The target is a bacterial phage envelope protein.

Target sequence: MDNHKISVAKACLEGAECNTMNFPQIVGTLMAEGFEGYIIDFRRGAATYYLPDGDSADLPTHKIDVPVSASFDPAPIQAAIKEAQQLVPGYTYAGFCRKVAAAGCAGYVVSFSGRRALYFGRTAETHVEHFPS

Starting nanobody, numbered sequentially along the chain: DVQLVESGGGLVQAGGSLRLSCAASGFIPNLLISYWGRQAPGKGREWVSDIIEKTGFTYYASSVKGRFTISRDNAKNTLYLQMNNLKPEDTALYYCVKFYEREGWKVDFVWGQGTQVTVSS

Predicted complex (target, then binder):
Amino acid sequence: MDNHKISVAKACLEGAECNTMNFPQIVGTLMAEGFEGYIIDFRRGAATYYLPDGDSADLPTHKIDVPVSASFDPAPIQAAIKEAQQLVPGYTYAGFCRKVAAAGCAGYVVSFSGRRALYFGRTAETHVEHFPS
Amino acid sequence: DVQLVESGGGLVQAGGSLRLSCAASGFIPNLLISYWGRQAPGKGREWVSDIIEKTGFTYYASSVKGRFTISRDNAKNTLYLQMNNLKPEDTALYYCVKFYEREGWKVDFVWGQGTQVTVSS
């Protein structure tokens, strides 16, 4: 992956972690640069960005300060997603990550071609959120 | 429809400078990336430089880094490319593109027609 695309992915990851970009802005920017999607892994503390040809880049994320729960509980995960979607007062990306990890979310997949995000647990249980129509 | 119109191209000797402008005819909501590309005769399109609109971060192709500077004036709806220490290899049609978000988190874009830059030895 060329240095320009890596730099754009870094800027979007930093934008999330510093709360300077919201999720639609991150998705739109990555799509405009030709990315197909990305994966966040909370246990590794890593984000992997993919191009349509299968090329990829790994970036380190800020580590969350709570362990990923062994049990997957979709109710608090869905509630945290709603907070993020509505940009409730006091919302931060770090806060979202803490809440979903404590509820058993080990990471999530964002697919631009699939127009969805898939949240997965250590049990391989999942919750899917679709992009707007 | 918003149109992009580039200007500032021309004939210049090697080592010279030019400043390109890309004026938008109206407001583009939800702007994501503003982009300069070029196409040399008989070659494919090449990325030159862009700005991520939300952060203001700028990026450059290795062939132009340190010589070219991208900037914008949002009050004038104008994107700029300052080109210094021009080389014959920089000879190309230079065009701007603006990427923006439509409903449903879909990405669309608008292109300019381009402005010719010719660098003589």
């Amino acid at each position: 992956m060329d240095n320009h695309k890596i730099s754009v992915a870094k800027a979007c990851l930093e934008g999330a972690e510093c709360n300077t970009m919201n999720f639609p802005q991150i998705v739109g920017t990555l799509m405009a640069e030709g990315f197909e999607g990305y994966i966040i892994d909370f246990r590794r503390g890593a984000a992997t960005y993919y191009l349509p040809d299968g090329d990829s880049a790994d970036l380190p994320t800020h580590k969350i300060d709570v362990p990923v729960s062994a049990s997957f509980d979709p109710a608090p995960i869905q509630a945290a997603i709603k907070e993020a979607q509505q940009l409730v007062p006091g919302y931060t990306y770090a806060g979202f990550c803490r809440k979903v990890a404590a509820a058993g979310c080990a990471g999530y997949v964002v697919s631009f071609s699939g127009r969805r995000a898939l949240y997965f647990g250590r049990t391989a249980e999942t919750h899917v959120e679709h992009f707007p129509s | 429809d918003v149109q992009l119109v580039e200007s500032g191209g021309g004939l210049v000797q090697a080592g010279g400078s030019l400043r390109l402008s890309c004026a938008a005819s109206g407001f583009i909501p939800n702007l994501l990336i503003s982009y300069w590309g070029r196409q040399a005769p008989g070659k494919g399109r090449e990325w030159v430089s862009d700005i991520i609109e939300k952060t203001g971060f700028t990026y450059y192709a290795s062939s132009v880094k340190g010589r070219f500077t991208i900037s914008r004036d949002n009050a004038k709806n104008t994107l700029y490319l300052q080109m210094n220490n021009l080389k014959p290899e920089d000879t190309a049609l230079y065009y701007c593109v603006k990427f923006y978000e439509r409903e449903g988190w879909k990405v669309d874009f608008v292109w300019g027609q381009g402005t010719q830059v010719t660098v003589s030895s």

All structures and outcomes here are predictions, with no measurements behind them.

## Mutant 1: Glu101Leu

Glu101, in the binder's CDR3, only grazes target Pro24. With leucine there, the mutant ranks far better than the start and becomes the reference, the design on which further mutations are made and judged. Leu101 packs against Pro24, whose nonpolar ring probably suits a hydrocarbon better than a carboxylate.

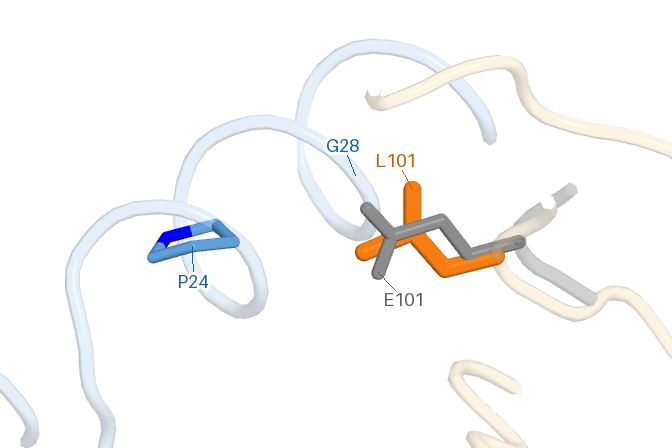
Glu101Leu beside target Pro24 and Gly28, with the old side chain gray, the new one orange and target residues blue. These views use one predicted model apiece and draw its polar contacts as dashes; the discussion ignores those that don't recur across predictions.

## Mutant 2: Leu32Tyr and Phe57Leu

Binder Leu32 in CDR1 rests on target Gly28, and Phe57 in CDR2 on target Ala11. The double mutant ranks far worse and is dropped. It cannot be placed reliably on the target. Tyrosine may be too bulky so close to the helix, but neither mutation is tested alone.

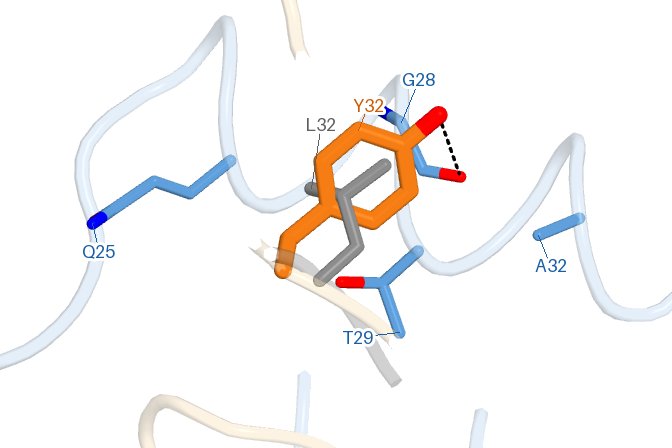
Leu32Tyr near target Gln25, Gly28, Thr29 and Ala32.

## Mutant 3: Leu32Glu and Asp50Leu

Binder Leu32 covers target Gly28, while Asp50 in CDR2 hydrogen-bonds to target His4 near the like-charged Glu33. Together these mutations are expected to hurt badly, so the reference stands. No dependable binding mode emerges. Burying a charge or losing the hydrogen bond could each outweigh any relief of repulsion.

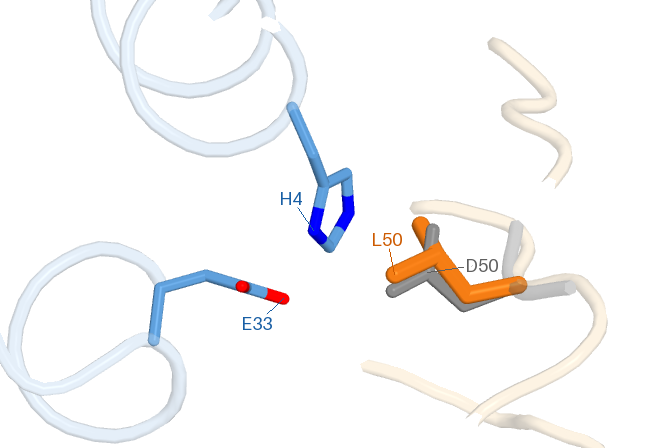
Asp50Leu overlaid on the reference pose, with target His4 and Glu33.

## Mutant 4: Phe99Ala

Phe99 in CDR3 lies against target Ala32. Alanine ranks far better and joins Leu101 in the reference. Ala99 hardly reaches Ala32, but binder Tyr35 now packs against target Glu33 and hydrogen-bonds to it, and binder Leu32 meets target Gln25. Removing the ring probably lets CDR1 settle closer.

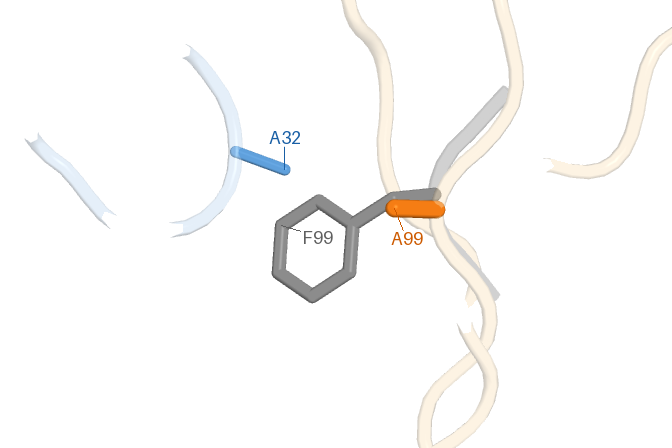
Phe99Ala opposite target Ala32.

## Mutant 5: Leu101Val

Binder Leu101 sits on target Pro24. Shortening it to valine is expected to hurt greatly, and leucine stays. The complex is too uncertain to assign contacts. Since glutamate also fares poorly, this position appears to need both nonpolar character and reach.

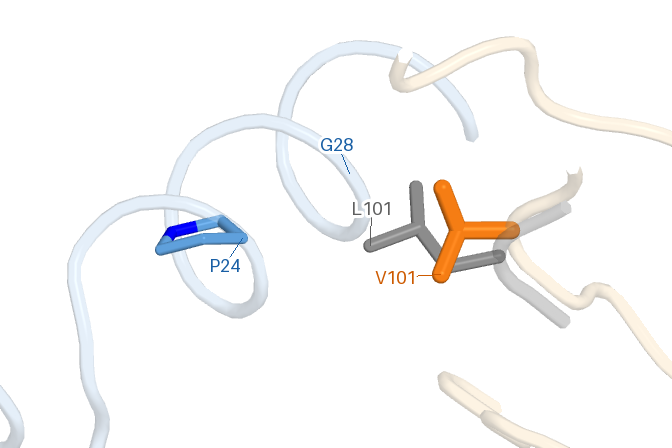
Leu101Val with target Pro24 and Gly28.

## Mutant 6: Phe57Val

In the reference, binder Phe57 contacts target Ser7 and Ala11. Valine ranks about the same and is not adopted. It only brushes Ala11, which suggests that the ring's packing contributes little.

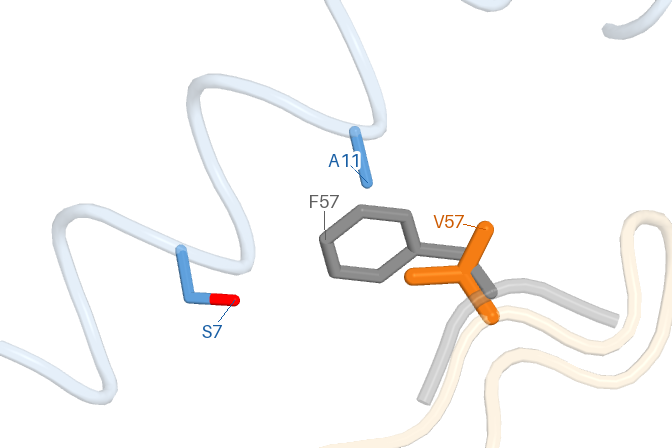
Phe57Val beside target Ser7 and Ala11.

## Mutant 7: Ile52Gly

Ile52 in CDR2 packs against target Met21 and Thr29. The glycine mutant ranks far worse, so isoleucine remains. No convincing placement on the target is found. Deleting the side chain likely leaves a cavity and may also loosen the loop.

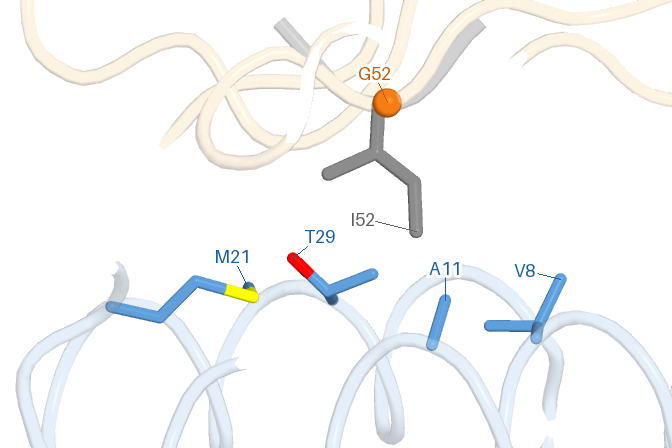
Ile52Gly overlaid on the reference pose, among target Val8, Ala11, Met21 and Thr29.

## Mutant 8: Lys54Asn and Phe57Asn

In CDR2, Lys54 lies along target Thr20, Met21 and Gln25, and Phe57 touches target Ser7 and Ala11. The pair is expected to help, and both mutations enter the reference. Asn54 keeps the Met21 and Gln25 contacts and adds a hydrogen bond to Gln25, while Asn57 scarcely meets Ala11.

Elsewhere, binder Ile52 reaches target Val8 and the backbone of binder Trp105 bonds to target Arg115, although binder Leu32 leaves Gln25. Small polar side chains may suit this patch, but the gain cannot be assigned to either mutation alone.

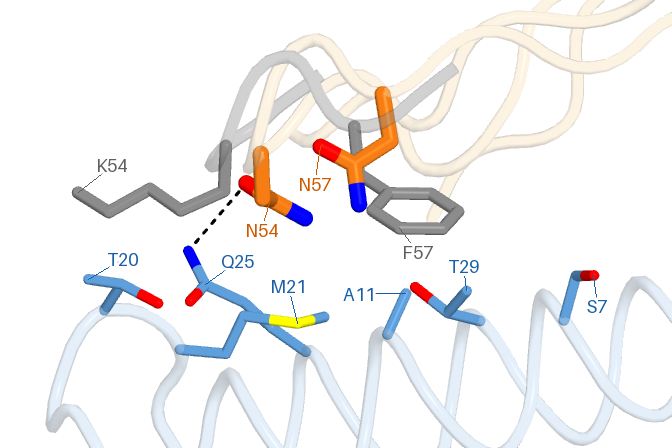
Lys54Asn and Phe57Asn with target Ser7, Ala11, Thr20, Met21, Gln25 and Thr29.

## Mutant 9: Gly104Asn

Gly104 in CDR3 hydrogen-bonds through its backbone to target Arg115. Asparagine leaves the ranking essentially unchanged, and glycine is kept. The bond survives, and binder Ile33 gains contact with target Ala32. Asparagine readily adopts backbone shapes typical of glycine, which may explain the tolerance.

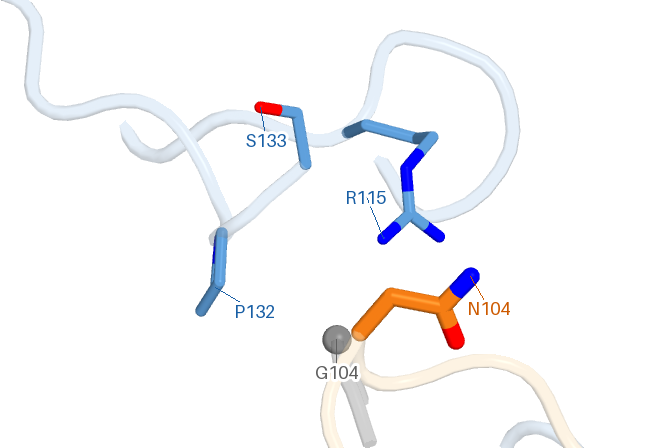
Gly104Asn near target Arg115, Pro132 and Ser133.

## Mutant 10: Asn57Ile

Binder Asn57 makes only marginal contact with target Ala11. Isoleucine ranks worse and is set aside. It does pack against Ala11, and binder Tyr59 reaches target Asn3, but binder Ile33, Ile52 and Asn54 lose target Glu33, Thr29 and Met21, respectively. The added packing may shift the neighboring loops at a net cost.

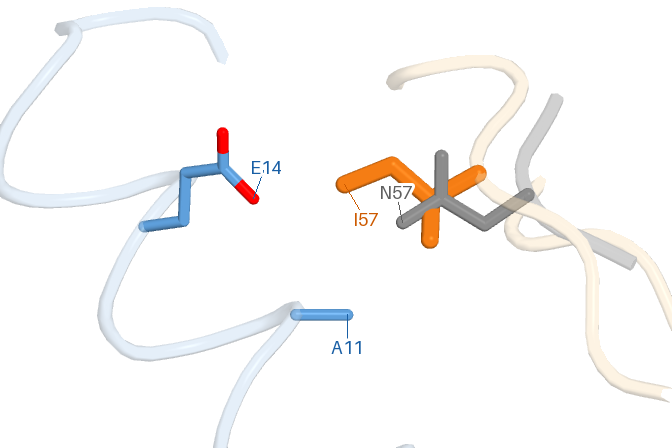
Asn57Ile beside target Ala11 and Glu14.

## Mutant 11: Tyr59His

Tyr59 in CDR2 leans on target His4 and Ser7 and hydrogen-bonds to the Ser7 backbone. Histidine is expected neither to help nor to hurt, so tyrosine stays. His59 retains only the His4 contact, with mixed gains and losses elsewhere. The Ser7 interactions seem dispensable.

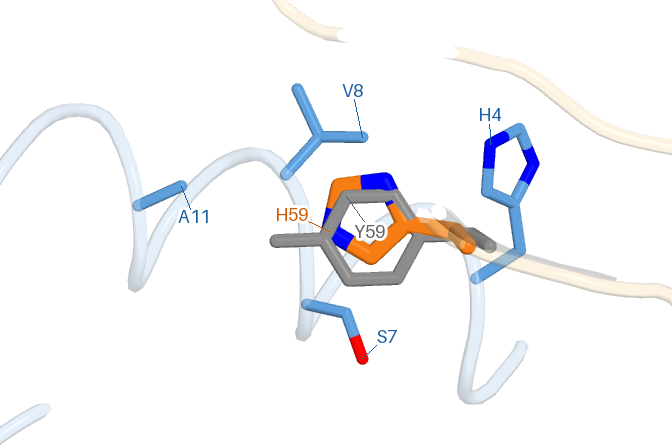
Tyr59His with target His4, Ser7, Val8 and Ala11.

## Mutant 12: Asn54Val

Binder Asn54 touches target Met21 and Gln25, hydrogen-bonding to the latter. The valine mutant ranks about level with the reference and does not replace it. Val54 packs against both residues without the bond, suggesting that a compact side chain serves here whether polar or not.

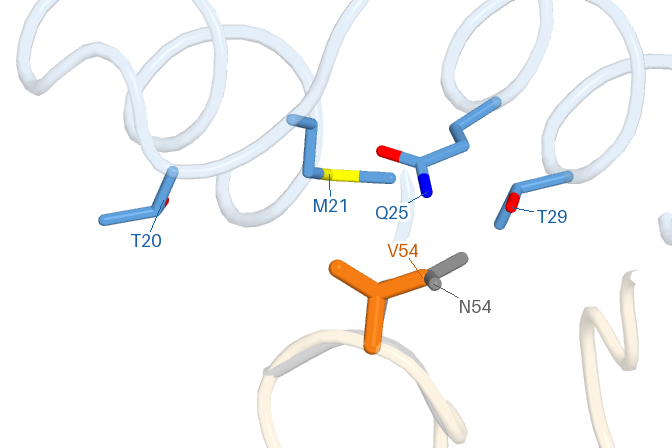
Asn54Val among target Thr20, Met21, Gln25 and Thr29.

## Mutant 13: Tyr59Phe

This mutation removes the hydroxyl from binder Tyr59, which contacts target His4 and Ser7 and bonds to the Ser7 backbone. The ranking hardly moves, and the reference is unchanged. Phe59 keeps both packing contacts and adds target Val8. As with histidine, a ring against His4 appears sufficient.

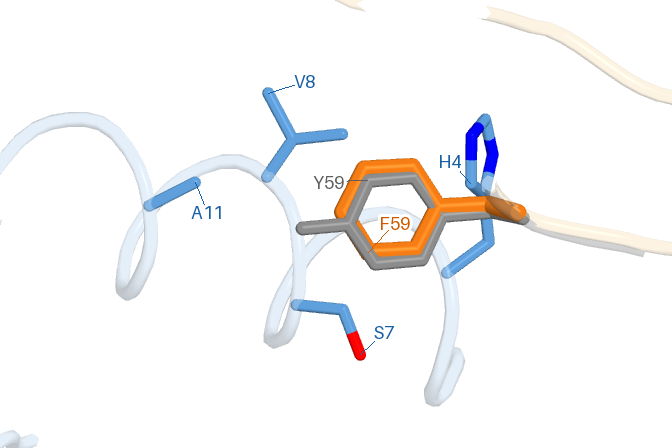
Tyr59Phe with target His4, Ser7, Val8 and Ala11.

## Mutant 14: Gly104Tyr

Binder Gly104 holds target Arg115 through a backbone hydrogen bond. Tyrosine is expected to hurt severely and is not carried forward. Tyr104 packs against target Pro132, but the backbone bonds from binder positions 104 and 105 to Arg115 disappear, as does the bond from binder Tyr35 to target Glu33. Unlike asparagine, the large ring probably displaces the loop.

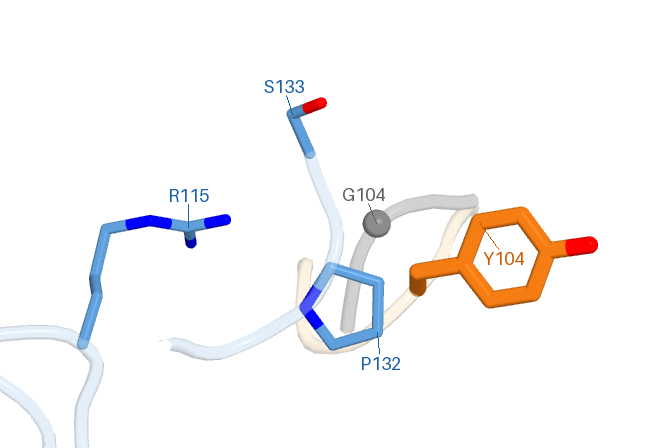
Gly104Tyr near target Arg115, Pro132 and Ser133.

## Mutant 15: Ile52Phe

Binder Ile52 sits against target Val8 and Thr29. Phenylalanine ranks worse, and isoleucine is retained. Phe52 keeps both contacts and adds target Ala11, so the contacts alone do not explain the decline. The ring may crowd a space that glycine leaves empty.

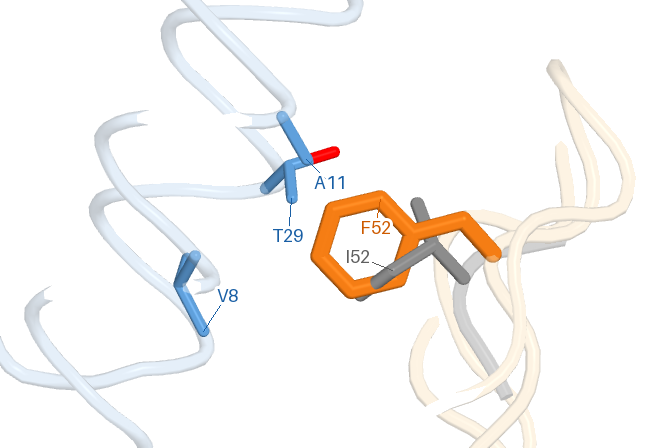
Ile52Phe among target Val8, Ala11 and Thr29.

## The resulting design

Mutant 8 is the best overall and ranks far better than the start. It carries Lys54Asn, Phe57Asn, Phe99Ala and Glu101Leu, and its interface is predicted with confidence.

Final sequence: DVQLVESGGGLVQAGGSLRLSCAASGFIPNLLISYWGRQAPGKGREWVSDIIENTGNTYYASSVKGRFTISRDNAKNTLYLQMNNLKPEDTALYYCVKAYLREGWKVDFVWGQGTQVTVSS

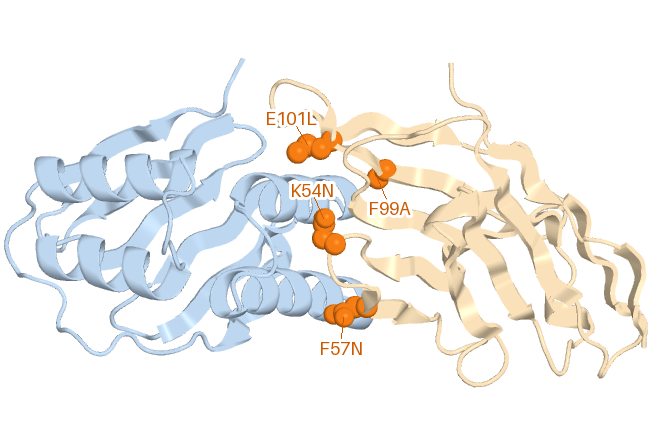
The whole final complex, with the target pale blue, the binder pale orange and side chains that differ from the start as orange spheres.

## What the target wants from a binder

The predictions favor closely fitted nonpolar side chains against the target's helices. The clearest cases are leucine at binder position 101, reaching target Pro24, and isoleucine at 52, against target Val8 and Thr29. Alanine is favored over phenylalanine at 99, apparently letting binder Tyr35 reach target Glu33. At 104, glycine or asparagine preserves the backbone bond to target Arg115.

In the modelled interface, binder Trp105 also covers target Phe23, Pro24, Phe131 and Pro132, and binder Val107 covers target Gly28, Met31 and Ala32, though neither is varied. Binder Leu32 and Asp50 are prudent to keep, but the evidence comes only from double mutants.

CDR2 offers some latitude. Asparagines at 54 and 57 are favored as a pair, valine does as well at 54, and tyrosine, phenylalanine and histidine all serve at 59. The predictions disfavor glutamate or valine at 101, glycine or phenylalanine at 52, isoleucine in place of Asn57, and tyrosine at 104, even where the larger side chain adds a contact.